Q: An arginine in a loop of the target meets both antibody chains in the starting model. The target is the CTD nuclear envelope phosphatase 1 homolog from Pancrustacea: MEFYMLCFKETNKSGIVKKKVLVLDLDETLIHSHHDGVIRQMVKPGTPPDFVIKVTIDRHPVRFFVHKRPHVDFFLNIVSQWYDLVVFTASMEIYGAAVADKLDGGRGILRRRYYRQHCTLDYGSYTKDLGAICPDLASVFILDNSPGAYRAYPDNAIPIKSWFSDPLDTSLLNLLPMLDALRFTADVRSVLSRNLHLHRLW

The starting antibody Fv, numbered sequentially along each chain, is: VH: EVQLVESGGGLVQPGGSLRLSCAASGYIFLLFEMHWVRQAPGKGLEWVARVDPSSGMSSYNQKFKGRFTLSVDNSKNTAYLQMNSLRAEDTAVYYCARGEGEWWGQGTLVTVSS VL: DIQMTQSPSSLSASVGDRVTITCRSSQSLNPYTPYNQLHWYQQKPGKAPKLLIYTADNLLSGVPSRFSGSGSGTDFTLTISSLQPEDFATYFCSQNLQDPYTFGQGTKVEIK

The predicted pose of the binder on its target:
Amino acid sequence: MEFYMLCFKETNKSGIVKKKVLVLDLDETLIHSHHDGVIRQMVKPGTPPDFVIKVTIDRHPVRFFVHKRPHVDFFLNIVSQWYDLVVFTASMEIYGAAVADKLDGGRGILRRRYYRQHCTLDYGSYTKDLGAICPDLASVFILDNSPGAYRAYPDNAIPIKSWFSDPLDTSLLNLLPMLDALRFTADVRSVLSRNLHLHRLW
Amino acid sequence: EVQLVESGGGLVQPGGSLRLSCAASGYIFLLFEMHWVRQAPGKGLEWVARVDPSSGMSSYNQKFKGRFTLSVDNSKNTAYLQMNSLRAEDTAVYYCARGEGEWWGQGTLVTVSS
Amino acid sequence: DIQMTQSPSSLSASVGDRVTITCRSSQSLNPYTPYNQLHWYQQKPGKAPKLLIYTADNLLSGVPSRFSGSGSGTDFTLTISSLQPEDFATYFCSQNLQDPYTFGQGTKVEIK
């Protein structure tokens, strides 16, 4: 299974440390979108999207109007230098792949991607199996707005509040100092387990 | 126009089985979850189950553990609620609802009586 | 399971009156965002429920502006600013924060 190829990065005799794996959610974490059929819109009508995804679902053309969380492009530019990035979304592949392509912008920083069919539905939540992505749990963690997504790996997660449209949101920028420090830890869980006990600080 | 039409209700003896159908039209079936909600005569609303047509994954109210199974047939834009081992307290009007309740069907009555 | 408690169970009011219905959840409905996972429905006898308000204070398109919602966390209110004859119905709150989704027991609004 190709999932394991990302995690089997071993230091060589020279002590070169391989990048840890940062798993990224899309919807309500990096972006928010809505499609033509949605009547419960969380974005003020008339707000221009950052981009539009046009896909065919069940022989029907569908438009997804995508809004980018503030600072996401800068955030991705920085963390792609620090971590091996993996997209893991509970959304349909045809949509999620198109969003990831737009966020990647041809840079090749979002090449590894997992979608709804790779999730496990547990207690009504799509959970994401970080152990299948990286068996070395000291070196993998996830940024996700949904606690259900990381229920199986609660010590490997950075919670983030869901984002829909607030143009003043600085949540992604606020994470950068901790993300920089995590690069140099022996085990991400030693830091992140402490944060989960104090989750109100996020 | 969005339409949800339930069918398959009727009279059944305790211990019996029924399969309810919810035929959907007027929208792209794969884009919205389908829910079943029931209402006993003179009582409030009770959530039964939901299914994501794009994945086939479903979630159930644990109250109905093992007795009810929700499935979809995407070629027919139809969701099914298979109800087994029915009891008198399962007597209710059963509604299907799109998404998280923005559209509802008319309901189908299930009566469990000897 | 998240319990939803409505008050009052029933009320009688005249056309033109301001009506308020409260809903209390057993735990916070906005633990991760400022958006409350709380919705209001209207149900007339013999009919399916009809969504009025989603996420506590968002009026669904086509619902009269006399309906409004407010509140946050665990305490929520549905308000009908000037009751009309067609507003005779039972009103339910619901949460969709987690499975199982749950509903309040309902508030019956009787005209006069």

How do they fit together?

A: That arginine, target R40, forms salt bridges with heavy E100 and E102 and lies against light Y54. Heavy CDR-H1 covers target H35, I57 and V62, while CDR-H2 meets R116 and Y126. Light CDR-L1 reaches P147, S162 and F164. Every structure and change in binding here is computed, and none is measured.

Q: What does heavy E100->R do?

A: Predicted binding is far weaker. E100 holds target R40 through a salt bridge and a backbone hydrogen bond, and the variant has no reliable placement. Losing the acid and setting one positive charge beside another is the likely cause.

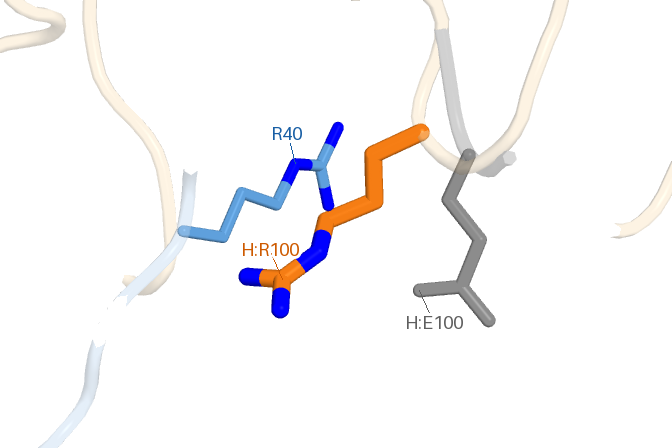
Heavy E100->R is overlaid on the earlier pose near target R40, with the old side chain gray, the new one orange and the target blue. Dashes in these pictures mark polar contacts in a single prediction; some don't hold up in repeat predictions, and the text doesn't count them.

Q: And heavy L31->D + light T33->S?

A: The pair is expected to hurt badly. L31 rests against target H35 and V62, and T33 against S162, but the variant's position is uncertain. Burying a charge beside valine may be costly, though either substitution could be responsible.

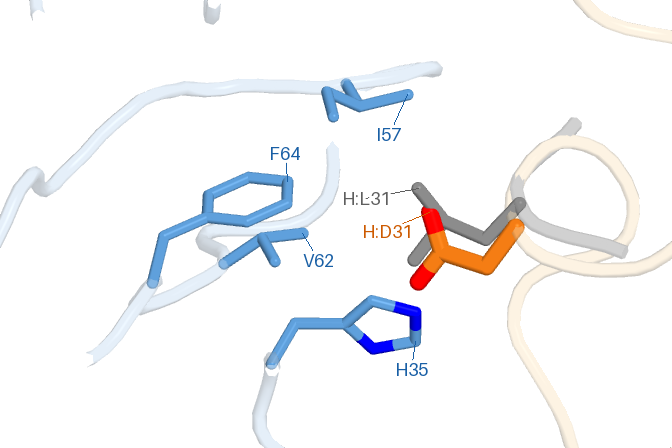
Heavy L31->D is overlaid on the earlier pose beside target H35, I57, V62 and F64.

Q: What about heavy I28->W + heavy F32->P?

A: Predicted affinity falls sharply. I28 touches target H60, F32 covers H35 and G37, and no dependable complex emerges once they change. Tryptophan might crowd the site, or proline might distort CDR-H1.

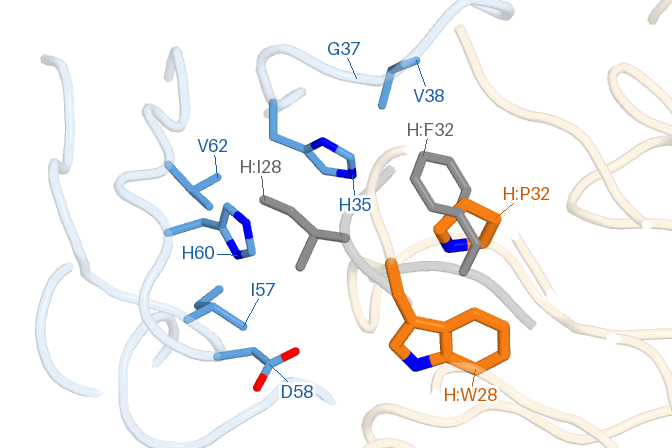
Heavy I28->W + heavy F32->P are overlaid on the earlier pose near target H35, G37 and H60.

Q: How does heavy E102->D + light N36->D fare?

A: It is predicted to bind better and becomes the working design. The shorter D102 stays against target I39 but loses the salt bridge to R40 in this model. Light position 36 has no lasting target contact either way, while heavy S55 gains contact with Y126. These contacts do not clearly explain the gain, and neither substitution can take the credit alone.

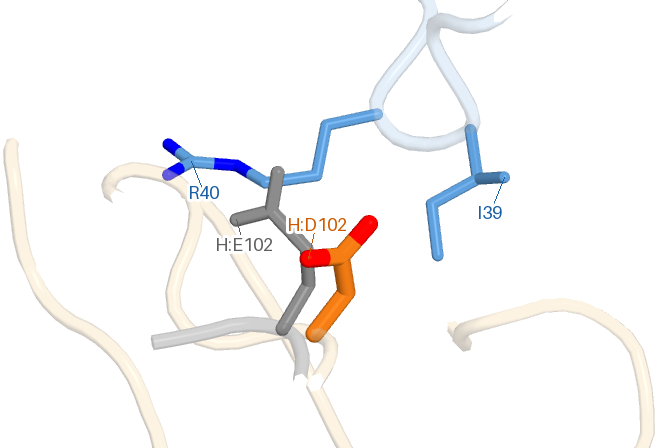
Heavy E102->D is shown with target I39 and R40.

Q: What follows from heavy S55->W + heavy M57->F?

A: This step is predicted to destabilize the complex greatly. S55 touches target R116 and hydrogen-bonds to Y126, while M57 lies along L121 and G124 through Y126. The variant cannot be placed with confidence, perhaps because rigid rings fit poorly where a small serine and a flexible methionine sit.

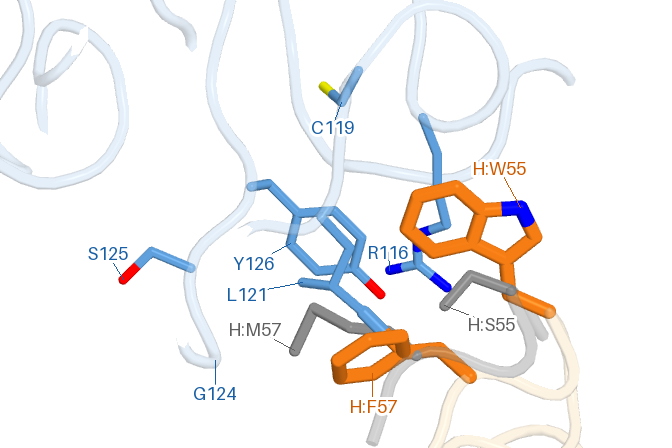
Heavy S55->W + heavy M57->F are shown near target R116, L121 and Y126.

Q: And light N30->R + light L60->A?

A: The variant is predicted to bind far worse. N30 has no persistent target contact, whereas L60 leans on target I39. Alanine would offer less hydrophobic surface there, but with no trustworthy pose, the added arginine cannot be ruled out.

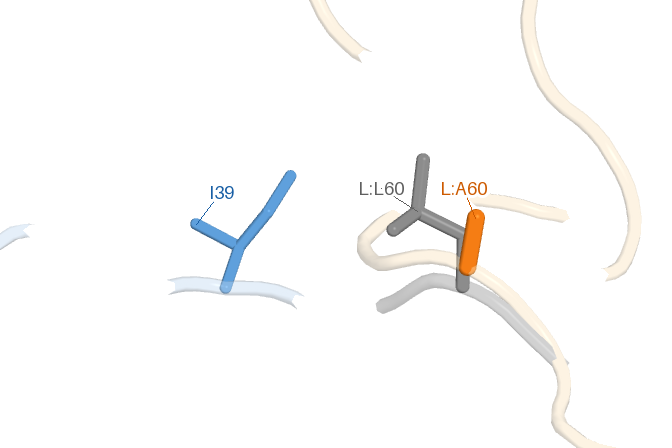
Light L60->A is overlaid on the earlier pose beside target I39.

Q: What happens with heavy S58->G + light Y54->W?

A: Predicted binding is weaker. Y54, a framework residue, lies against target R40 and hydrogen-bonds to the Q41 backbone. Tryptophan spreads over R40, Q41 and M42 without that bond, and heavy F32 loses touch with G37. The missing hydroxyl may matter, although glycine could loosen CDR-H2 even without contacting the target.

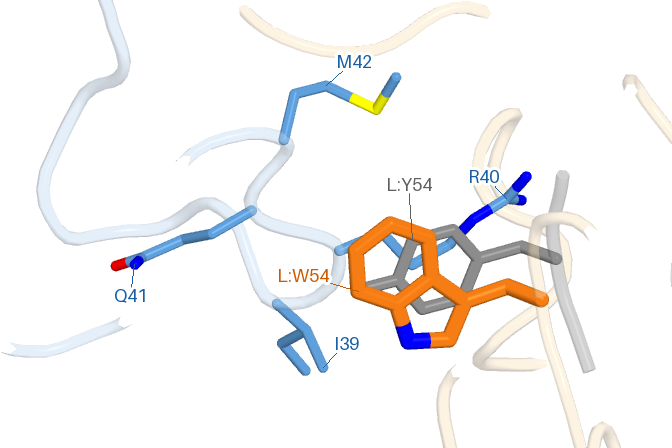
Light Y54->W is shown with target I39, R40, Q41 and M42.

Q: What does heavy S55->I do?

A: Predicted affinity rises, and the working design takes it up. Isoleucine gives up serine's hydrogen bond to target Y126 but stays against both Y126 and R116. Heavy L31 gains contact with I57, D52 with Y126 and D102 with R40, while M57 leaves Y126. A medium-sized hydrophobic side chain plausibly suits the tyrosine ring and the arginine's carbon stem.

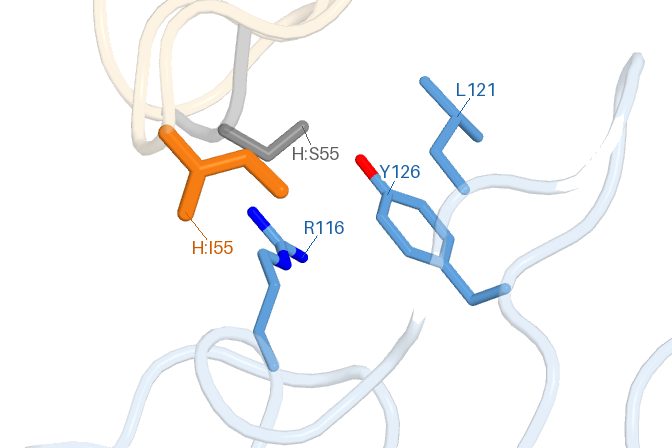
Heavy S55->I is shown with target R116, L121 and Y126.

Q: What about heavy D102->H + light Y35->D?

A: Together they are expected to hurt severely. In the current working design, D102 touches target I39 and forms a salt bridge with R40, and Y35 rests on M42 and F164. Neither replacement keeps a steady contact. Light Y41 and L51 also lose R40, and light T55 loses M42. Removing the acid, stripping the ring from a hydrophobic patch, or both could account for this.

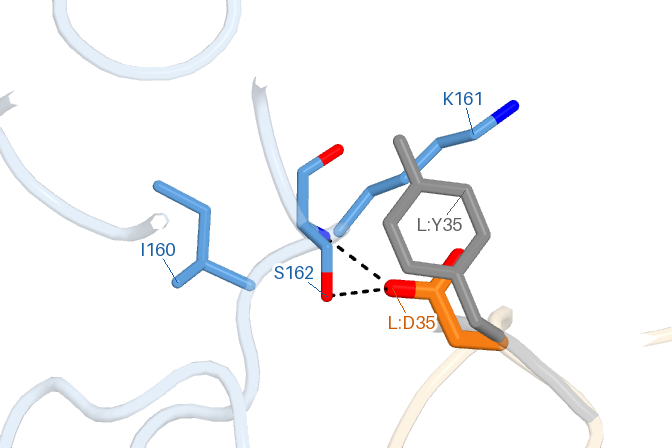
Light Y35->D is shown near target I160, K161 and S162, with the old binder overlaid on the new pose.

Q: How does light Y54->N + light D99->Y fare?

A: It is predicted to bind much worse. Asparagine touches only target I39, giving up tyrosine's contacts with R40 through M42 and its hydrogen bond to Q41. Y99 presses on G124, which D99 only grazes. The antibody shifts, making some new contacts but losing others, including heavy E100's backbone bond to R40. As with tryptophan, losing the bond to Q41 may contribute, though position 54 is never changed alone.

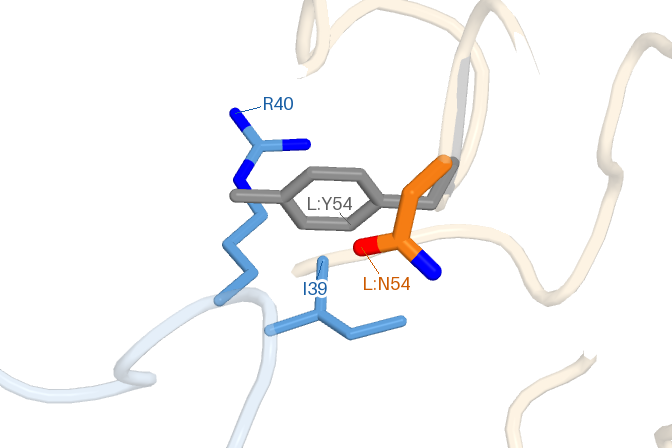
Light Y54->N is shown near target I39 and R40, with the old binder overlaid on the new pose.

Q: And heavy G101->L + light D99->E?

A: This pair is predicted to stabilize the complex and is carried forward. Where D99 only brushes target Y123 and G124, E99 sits against G124 and hydrogen-bonds to its backbone, plausibly thanks to its longer reach. G101 skims R40, while L101 has no steady target contact. Elsewhere, heavy E33 gains a hydrogen bond to Y126, light H39 gains one to R40, and heavy I55 reaches Q117. Either substitution could drive the improvement.

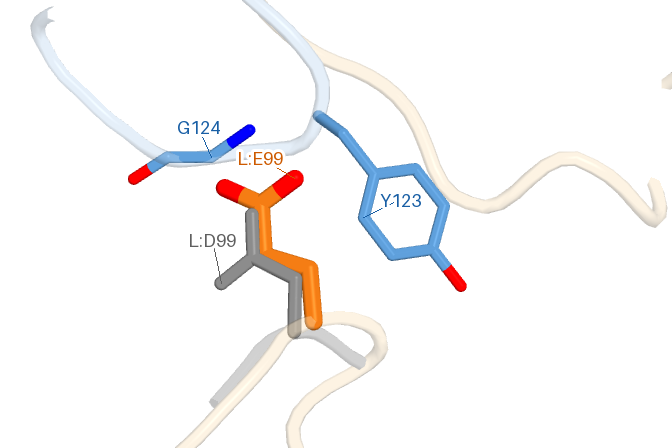
Light D99->E is shown with target Y123 and G124.

Q: What does light L60->N do?

A: It is expected to hurt. Leucine sits against target I39, whereas asparagine scarcely reaches it, and light Y54 loses contact with M42. A polar amide is probably a poor partner for isoleucine.

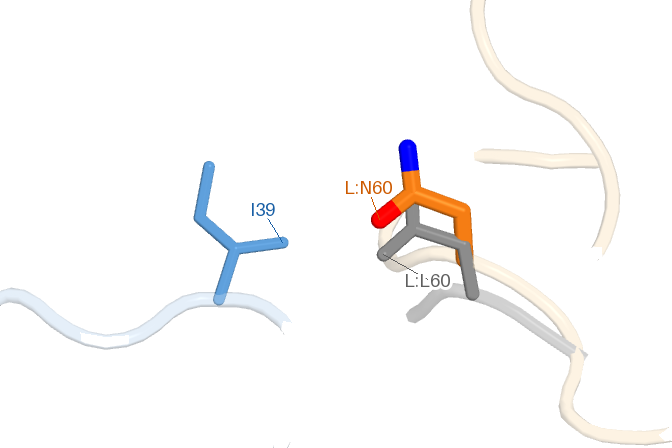
Light L60->N is shown beside target I39.

Q: What about light P34->V + light L60->F?

A: Predicted affinity drops steeply. P34 rests on target S162 and F164, while valine makes only glancing contacts around N145 and S162. Light Y32 loses P147 and its backbone hydrogen bond with S162, moving toward P159 and H199, and light T33 bonds to the N145 backbone. F60 keeps I39 and adds R40. Proline may be holding CDR-L1 in shape, but phenylalanine could share the blame.

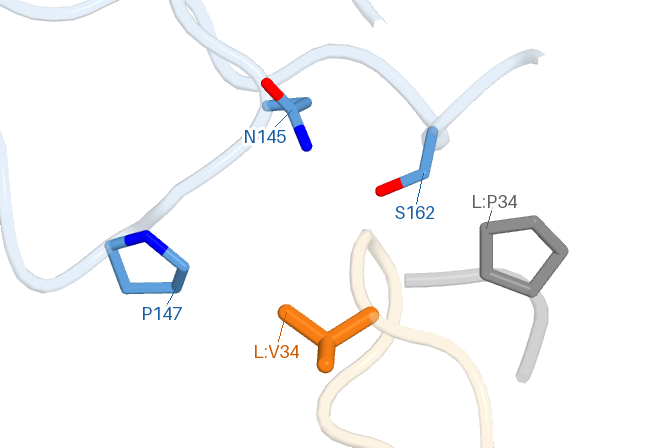
Light P34->V is shown near target N145, P147 and S162, with the old binder overlaid on the new pose.

Q: What happens with heavy E100->I?

A: Predicted binding is far weaker. Isoleucine cannot replace the salt bridge to target R40, and no convincing pose is found. Since an uncharged residue fares badly as well as arginine, the loss of the acid looks sufficient without any repulsion.

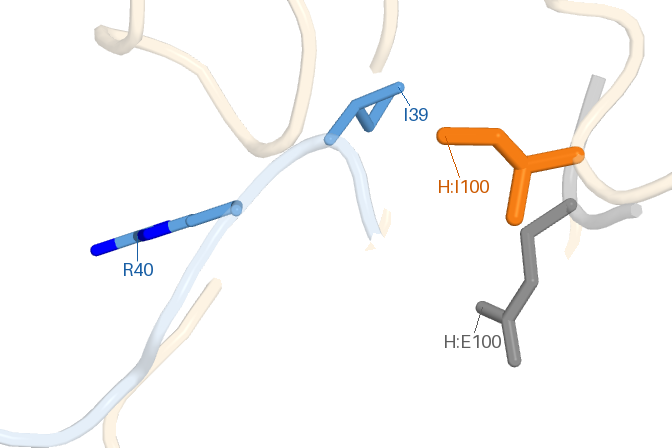
Heavy E100->I is shown with target I39 and R40.

Q: Which design comes out best?

A: The one carrying heavy S55->I + heavy G101->L + heavy E102->D + light N36->D + light D99->E. It is predicted to bind far better than the start, with a confidently modelled interface: VH: EVQLVESGGGLVQPGGSLRLSCAASGYIFLLFEMHWVRQAPGKGLEWVARVDPSIGMSSYNQKFKGRFTLSVDNSKNTAYLQMNSLRAEDTAVYYCARGELDWWGQGTLVTVSS VL: DIQMTQSPSSLSASVGDRVTITCRSSQSLNPYTPYDQLHWYQQKPGKAPKLLIYTADNLLSGVPSRFSGSGSGTDFTLTISSLQPEDFATYFCSQNLQEPYTFGQGTKVEIK

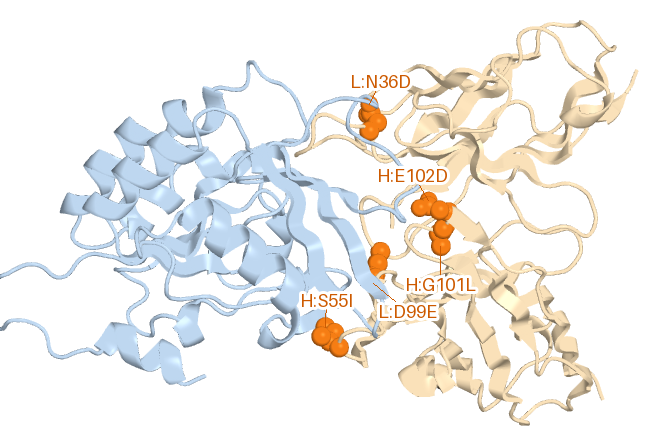
The final complex shows the target in pale blue, the binder in pale orange and the changed side chains as orange spheres.

Q: What does this target want from a binder?

A: Substitutions made alone give the clearest guidance. The predictions favor glutamate at heavy 100 facing target R40, isoleucine over serine at heavy 55 against R116, and leucine over asparagine at light 60 against I39.

Paired substitutions more tentatively favor light Y54 along target R40 through M42, light P34 and Y35 against F164, light E99 at the G124 backbone, and aspartate at heavy 102 by I39. They also support keeping heavy L31 and F32 hydrophobic beside H35. Heavy D52, never varied, pairs with R116 and Y126.

The predictions argue against removing the acid that faces R40 and putting polar groups on hydrophobic patches. Less certainly, they disfavor large rings at heavy 55 and 57 and changes that reshape CDR-H1 or CDR-L1.